Designing a minibinder for a Halorubrum ArsR family regulator

The target is an ArsR family transcriptional regulator from Halorubrum.

Target sequence: MPTAFPYRTPIDHTPRERSNIVVDHEQPSDVLQTVSSDTAQQILATLDDEPATTSDIAEATGTSTQNAKYHLDRLCEVDLVEAVDTWYSRKGTEMTVYALSVEELVVQFGDSISKTQR

Starting minibinder: SDEEAFEAVLRELEGLKGPFTLRFPLRPGSLSDDEKLAQYFMLKALDAFLEAVARLRRQGLSEAEARRRAVEEAQAEIRRRFRRFLRRKAAQ

Structure prediction before any mutation:
């Protein structure tokens, strides 16, 4: 039986409505350092449409798979992206599938109660 | 225009001198080109701002003074980045 590889399965993944980050002046936010990079922002835009593998992301963003993996790992560490499945290449290599963990990043700074609207 | 979107970011950064809440859609498919550019520079500026506040607070400045100085530093940083962006765009 001929088999098409790589094999992609449908992903049933829905991001959380939003993530809140409360930043204080004593501890700089790793989230902002991570998300502000050019590559990270391009990765998030790629995952906007659908979950993707590291190699799909590298292709879409115009960077190496190693660099894409580095940024994906950091985005996972700060809970903006998560691994949601494994796909397999034509040669049987495992390919991790990533998706957005949240729909919106909310940054609040300066007190425990006050709000500045955007 | 790129210039108008960027100037709007500079104005928005003045709000960081006081308490703030900023929202960044991670699903940017509905954003206009101007909104995408503004979000890009705002994230760069916010990173620079928070790093500066932390540094200035460690040096002993009050939160209010640290925020004022950090806004100035963030604005200067993204002005430099925007000038590079325009030069790269013009060279294409």
């Amino acid at each position: 039986m001929p088999t098409a590889f790589p094999y992609r399965t449908p992903i049933d993944h829905t991001p959380r409505e939003r993530s809140n980050i409360v930043v204080d002046h004593e501890q700089p936010s790793d989230v902002l350092q991570t998300v502000s990079s050019d590559t990270a922002q391009q990765i998030l835009a790629t995952l906007d449409d659908e979950p993707a593998t590291t190699s799909d992301i590298a292709e879409a963003t115009g960077t190496s798979t190693q660099n894409a993996k580095y940024h994906l790992d950091r985005l996972c560490e700060v809970d903006l992206v998560e691994a949601v499945d494994t796909w397999y290449s034509r040669k049987g290599t495992e390919m991790t599938v990533y998706a957005l963990s949240v729909e919106e990043l909310v940054v609040q700074f300066g007190d425990s109660i006050s709000k500045t609207q955007r | 225009s790129d210039e108008e979107a960027f100037e709007a970011v500079l104005r928005e950064l003045e709000g960081l001198k006081g308490p703030f809440t900023l929202r960044f859609p991670l699903r940017p498919g509905s954003l206009s080109d101007d909104e995408k550019l503004a979000q890009y520079f705002m994230l760069k500026a916010l990173d620079a701002f928070l790093e500066a506040v932390a540094r200035l607070r460690r040096q002993g400045l009050s939160e209010a003074e640290a925020r004022r100085r950090a806004v100035e530093e963030a604005q200067a940083e993204i002005r430099r980045r925007f000038r590079r962006f325009l030069r790269r765009k013009a060279a294409q």

However plausible they seem, all structures and binding effects here are computed predictions, not measurements.

Problem: What do p.Leu26Ile, p.Pro28Arg and p.Phe49Tyr do to the starting binder?

Solution: They are predicted to strengthen binding, and this candidate becomes the working design. In the binder's loop, Ile26 keeps a backbone hydrogen bond to target Glu103 and newly reaches target Leu44, Leu100 and Leu105, probably burying more hydrophobic surface. Binder Arg28 trades proline's packing for a hydrogen bond to target Gln41, while helical Tyr49 still touches target Phe109. No single change can take the credit.

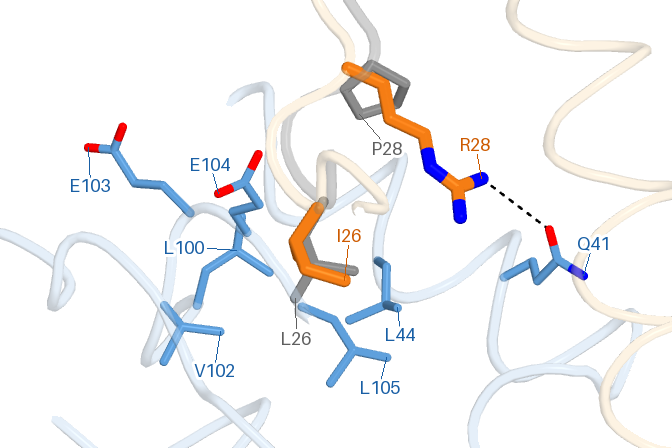
Changes p.Leu26Ile and p.Pro28Arg near target Gln41, Leu44, Leu100 and Leu105, with old side chains gray, new ones orange and target residues blue. These views use one predicted model apiece and draw its polar contacts as dashes; the discussion ignores those that don't recur across predictions.

Problem: How does p.Pro25Gln fare in the binder's strand?

Solution: Predicted affinity is higher, so the change stays. Proline only grazed target Glu103 and Glu104, whereas glutamine hydrogen-bonds to Glu104. A polar donor seems to suit this acidic spot.

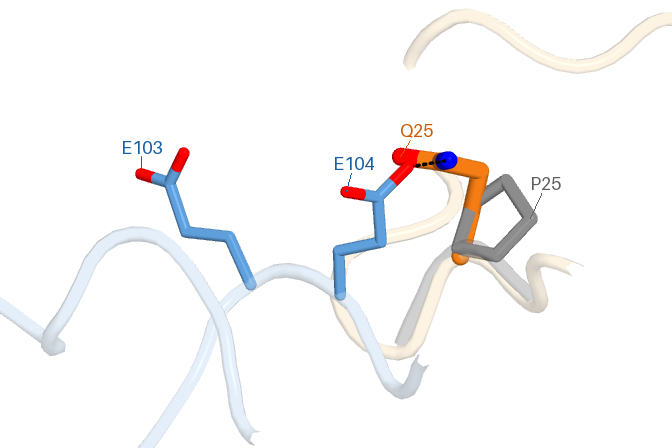
Change p.Pro25Gln beside target Glu103 and Glu104.

Problem: What follows from p.Arg23Lys, p.Arg28Lys and p.Leu43Pro?

Solution: They are predicted to diminish binding sharply and are dropped. Binder Lys23 lacks arginine's salt bridge to target Glu104, while Lys28 preserves a backbone bond to target Asp48. Binder Pro43 loses its own packing against target Gln41 and may distort the helix, since proline has no backbone hydrogen to donate.

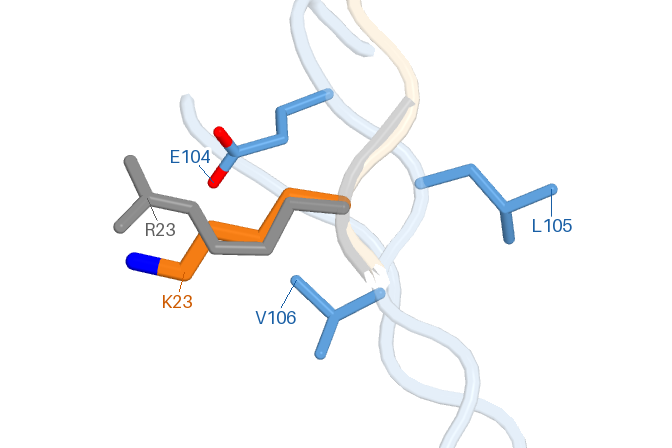
Change p.Arg23Lys near target Glu104, Leu105 and Val106.

Problem: What happens with p.Phe20Leu, p.Leu22Tyr and p.Leu46Met?

Solution: Predicted affinity is about the same, and the working design stands. Binder positions 20 and 22 retain their backbone bonds to target Phe109 and Val107, though Leu20 stops packing against Phe109. Binder Met46 moves from target Leu32 and Val107 to Phe109, perhaps compensating.

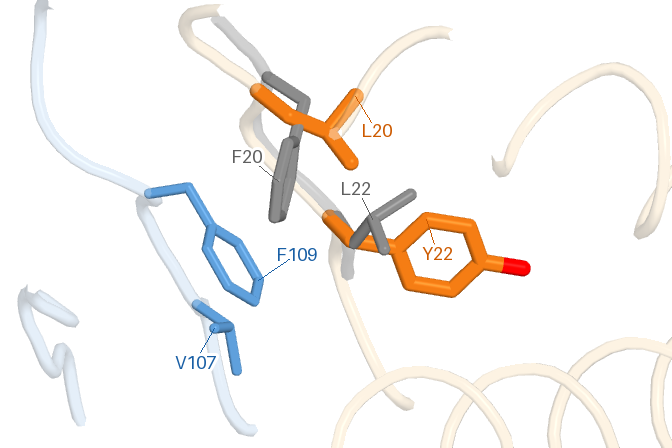
Changes p.Phe20Leu and p.Leu22Tyr beside target Val107 and Phe109.

Problem: What is the effect of p.Gln25Ile?

Solution: It is predicted to weaken binding and is set aside. Isoleucine cannot make glutamine's side-chain hydrogen bond to target Glu104 and, like the original proline, hardly meets the acidic pair.

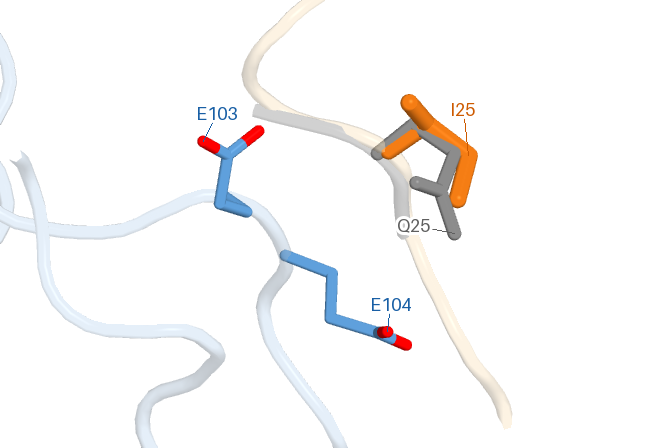
Change p.Gln25Ile beside target Glu103 and Glu104.

Problem: How do p.Ile26Leu, p.Arg27His and p.Tyr49Phe compare?

Solution: Predicted affinity is lower, so none is kept. Binder Leu26 loses isoleucine's hydrophobic contacts, including target Leu44 and Leu105. Binder His27, shorter and mostly uncharged, hydrogen-bonds to target Asp48 but lacks arginine's salt bridges to Asp48 and Glu103. Binder Phe49 has no lasting contact. Any of these losses could contribute.

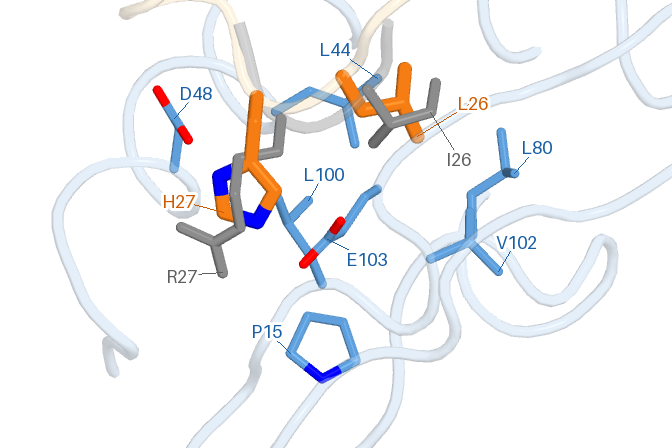
Changes p.Ile26Leu and p.Arg27His near target Leu44, Asp48, Leu100 and Glu103.

Problem: What comes of p.Thr21Ser, p.Leu43Thr and p.Leu46Tyr?

Solution: The candidate is predicted to weaken binding greatly and is discarded. Its placement is too uncertain to assign new contacts. Binder Thr21 only brushed the target, but Leu43 lay against target Ser36 and Gln41, and Leu46 against target Leu32 and Val107. Smaller threonine and bulkier tyrosine may fit those sites poorly.

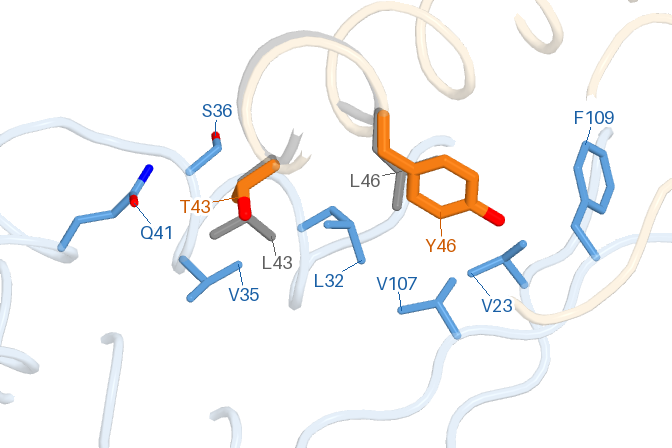
Changes p.Leu46Tyr and p.Leu43Thr, laid onto the earlier pose, near target Leu32, Ser36, Gln41 and Val107.

Problem: What do p.Pro19Lys, p.Phe20Val and p.Phe24Lys bring?

Solution: Predicted affinity is far lower, with no reliable docked arrangement, and the working design remains. Binder Pro19 rested on target Gly110, Phe20 on target Phe109, and Phe24 on target Leu105 and Val107. Valine offers less surface, and lysine at 24 would put a charge against hydrocarbon, both plausible costs.

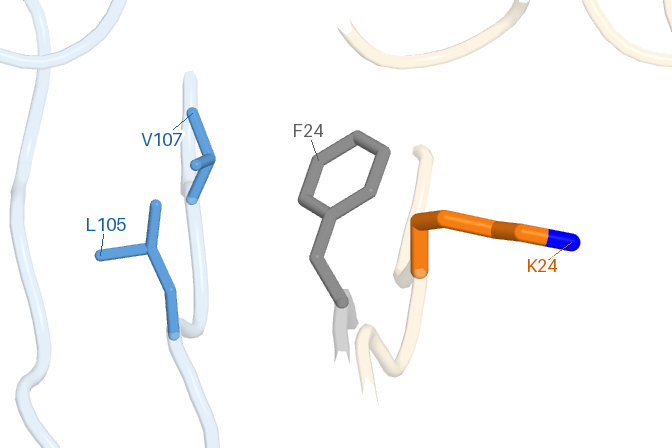
Change p.Phe24Lys, laid onto the earlier pose, beside target Leu105 and Val107.

Problem: What does p.Tyr40His do in the binder's helix?

Solution: It leaves predicted affinity essentially unchanged and is not adopted. Tyrosine hydrogen-bonded to target Asp38; histidine bonds to target Gln41 instead, apparently an even exchange between polar rings.

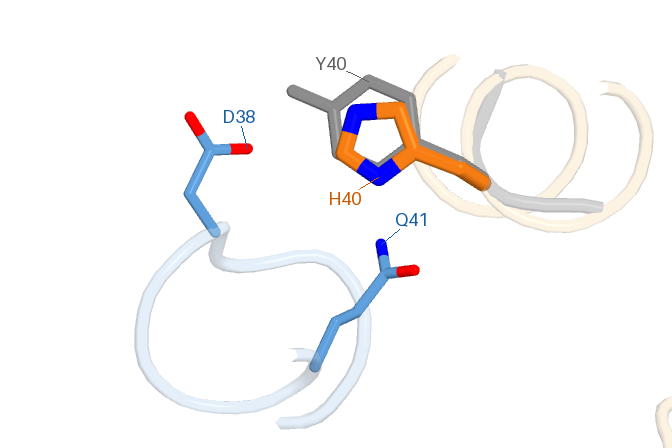
Change p.Tyr40His near target Asp38 and Gln41.

Problem: How does a candidate with p.Phe20Val, p.Leu22Glu and p.Tyr40Arg fare?

Solution: It is predicted to diminish binding severely and is dropped. The binder shifts: its Val20 and Glu22 lose their backbone bonds, and its Phe24 pairs with target Val107 instead of Leu105. A new salt bridge from binder Arg40 to target Asp38 apparently cannot offset the slipped strand.

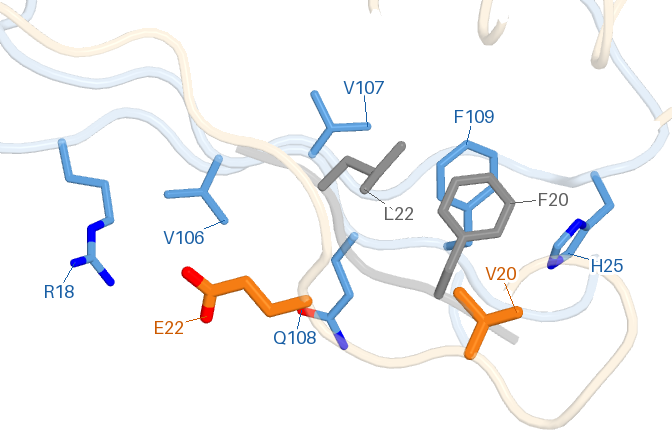
Changes p.Leu22Glu and p.Phe20Val near target Val107, Gln108 and Phe109, with the old binder laid onto the new pose.

Problem: What results from p.Phe24Trp?

Solution: Predicted affinity is much lower, so phenylalanine stays. Tryptophan keeps the backbone bond to target Leu105 but exchanges target Val107 for Val35 and Leu44. Binder Leu43 meanwhile loses target Ser36 and Gln41, suggesting that the larger ring crowds the neighboring helix away.

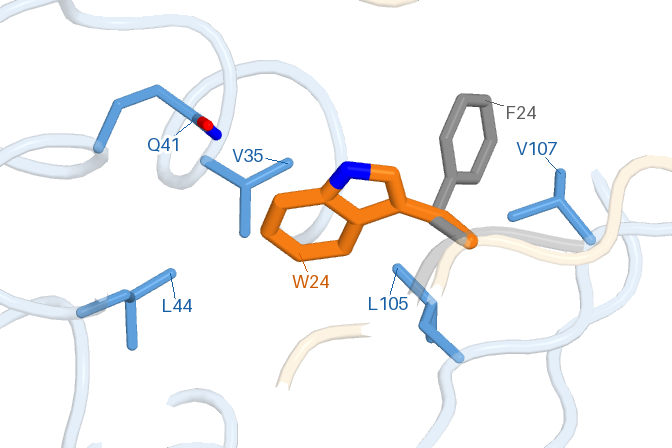
Change p.Phe24Trp among target Val35, Leu44, Leu105 and Val107.

Problem: What about p.Gln25Arg?

Solution: Predicted affinity holds roughly level, and glutamine is retained. A salt bridge to target Glu103 replaces the hydrogen bond to target Glu104. Engaging either acid seems sufficient.

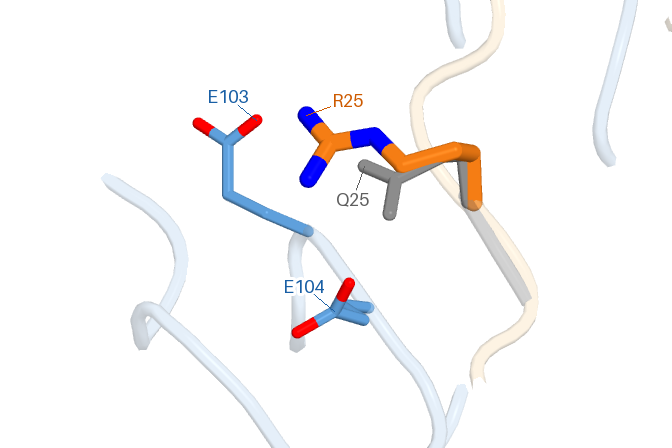
Change p.Gln25Arg beside target Glu103 and Glu104.

Problem: What do p.Asp47Asn, p.Val53Thr and p.Arg81Asn do together?

Solution: They are predicted to boost binding and enter the working design. Their own contacts do not explain why. Binder Asn47 meets target Leu32, Gln33 and Ser36 as aspartate did, binder Thr53 still touches target His25, and position 81 has no persistent contact. Elsewhere, binder Phe20 gains packing against target Val23 and Val107, which may help.

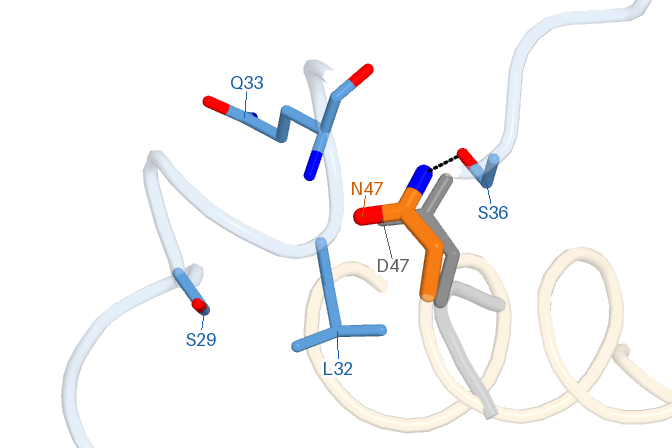
Change p.Asp47Asn near target Leu32, Gln33 and Ser36.

Problem: What is the outcome of p.Leu43Gln?

Solution: It is predicted to weaken binding drastically, leaving the pose uncertain, and is rejected. Binder Leu43 nestled against target Val35 and Gln41. Polar glutamine is probably costly to bury there, consistent with the earlier candidates carrying proline or threonine.

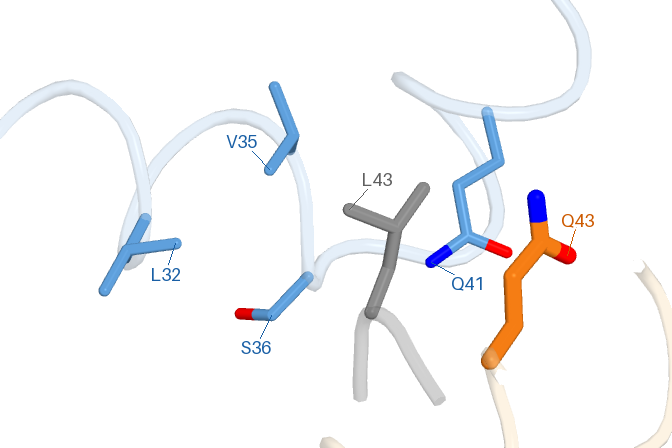
Change p.Leu43Gln near target Val35, Ser36 and Gln41.

Problem: What happens under p.Arg28Pro, p.Asn47Asp and p.Thr53Val?

Solution: These reversions are predicted to diminish binding and are not kept. Binder Pro28 cannot donate arginine's backbone hydrogen bond to target Asp48. Binder Asp47 matches asparagine's contacts, and Val53 adds target Phe109, but Phe20 loses target Val23 and Val107. The individual effects remain unresolved.

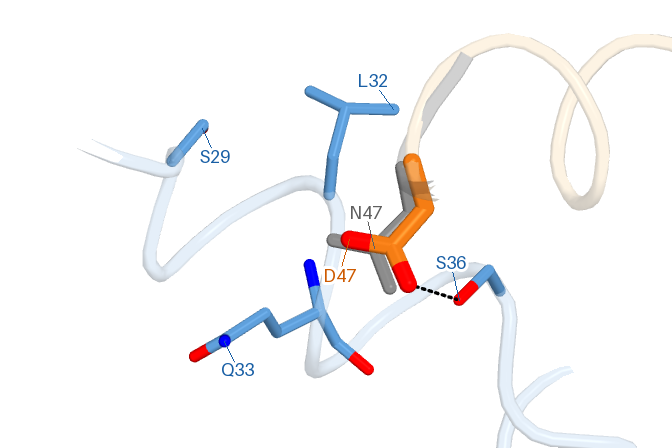
Change p.Asn47Asp near target Leu32, Gln33 and Ser36.

Problem: How do p.Phe20Trp, p.Arg27Lys and p.Tyr40Trp fare?

Solution: Predicted affinity is much the same, and the working design stands. Binder Trp20 retains phenylalanine's contacts and adds target Gln108. Binder Lys27 keeps the salt bridge to target Asp48, and Trp40 keeps the hydrogen bond to target Asp38. Preserving each position's chemistry probably explains the tolerance.

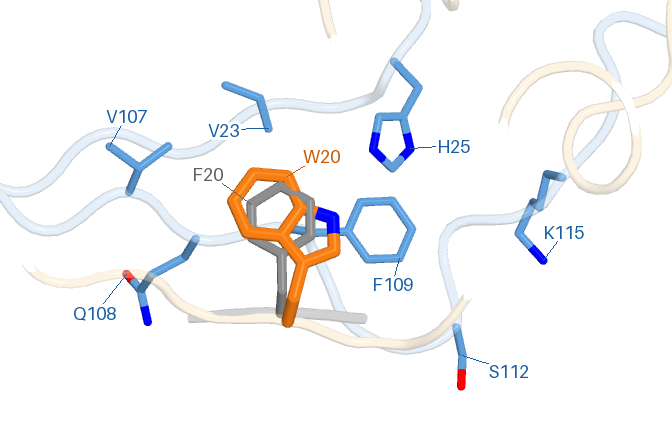
Change p.Phe20Trp near target Val23, Val107, Gln108 and Phe109.

Problem: What follows from p.Leu22Glu, p.Arg28Lys and p.Glu63Arg?

Solution: Predicted affinity is far lower, and the candidate is dropped. The binder shifts, with its Glu22 pairing with target Phe109 instead of Val107 and its Lys28 with target Glu103. Binder Arg63 gains a salt bridge to target Glu26. Both candidates carrying Glu22 slip along the strand, which implicates that charge without isolating it.

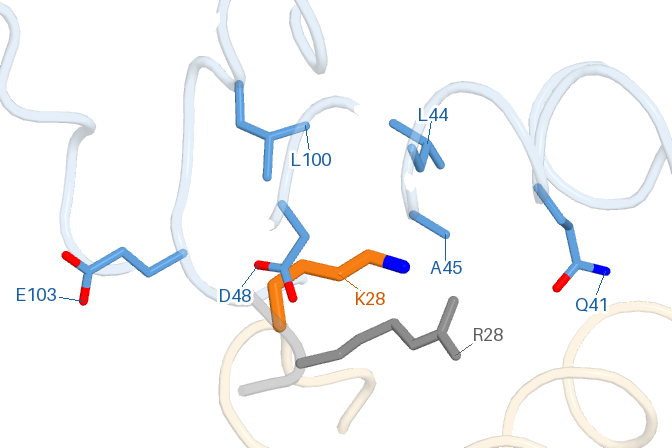
Change p.Arg28Lys near target Ala45, Asp48, Leu100 and Glu103.

The best design carries p.Pro25Gln, p.Leu26Ile, p.Pro28Arg, p.Asp47Asn, p.Phe49Tyr, p.Val53Thr and p.Arg81Asn. Its interface is confidently modelled, and its predicted affinity is far higher than at the start.

Final sequence: SDEEAFEAVLRELEGLKGPFTLRFQIRRGSLSDDEKLAQYFMLKALNAYLEATARLRRQGLSEAEARRRAVEEAQAEIRRNFRRFLRRKAAQ

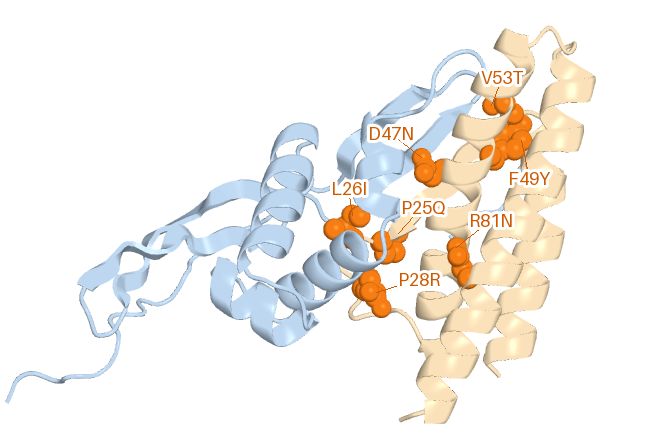
The final complex, with the target pale blue, the binder pale orange and side chains that differ from the start as orange spheres.

The predictions favor a binder strand and loop paired with the target's backbone from Glu103 to Phe109, beside a helix covering target Leu32 to Gln41. The clearest hydrophobic preferences are binder Phe24 and Leu43. Supporting them are a large nonpolar residue at 20, uncharged residues at 22, leucine or methionine at 46 and, tentatively, isoleucine at 26.

Toward the target's acids, the predictions favor binder Arg23 and glutamine or arginine at 25 near Glu103 and Glu104. Near target Asp48, they favor arginine or lysine at 27 and a backbone donor at 28. Binder position 40 accepts several hydrogen-bonding rings, while Asn47, Tyr49 and Thr53 are supported only in combination.

They argue against tryptophan at 24, glutamine at 43 and proline or isoleucine at 25. Less certainly, they disfavor charges at 22 or 24, valine at 20, proline or threonine at 43 and tyrosine at 46. A new salt bridge is not expected to rescue a strand that has slipped out of register.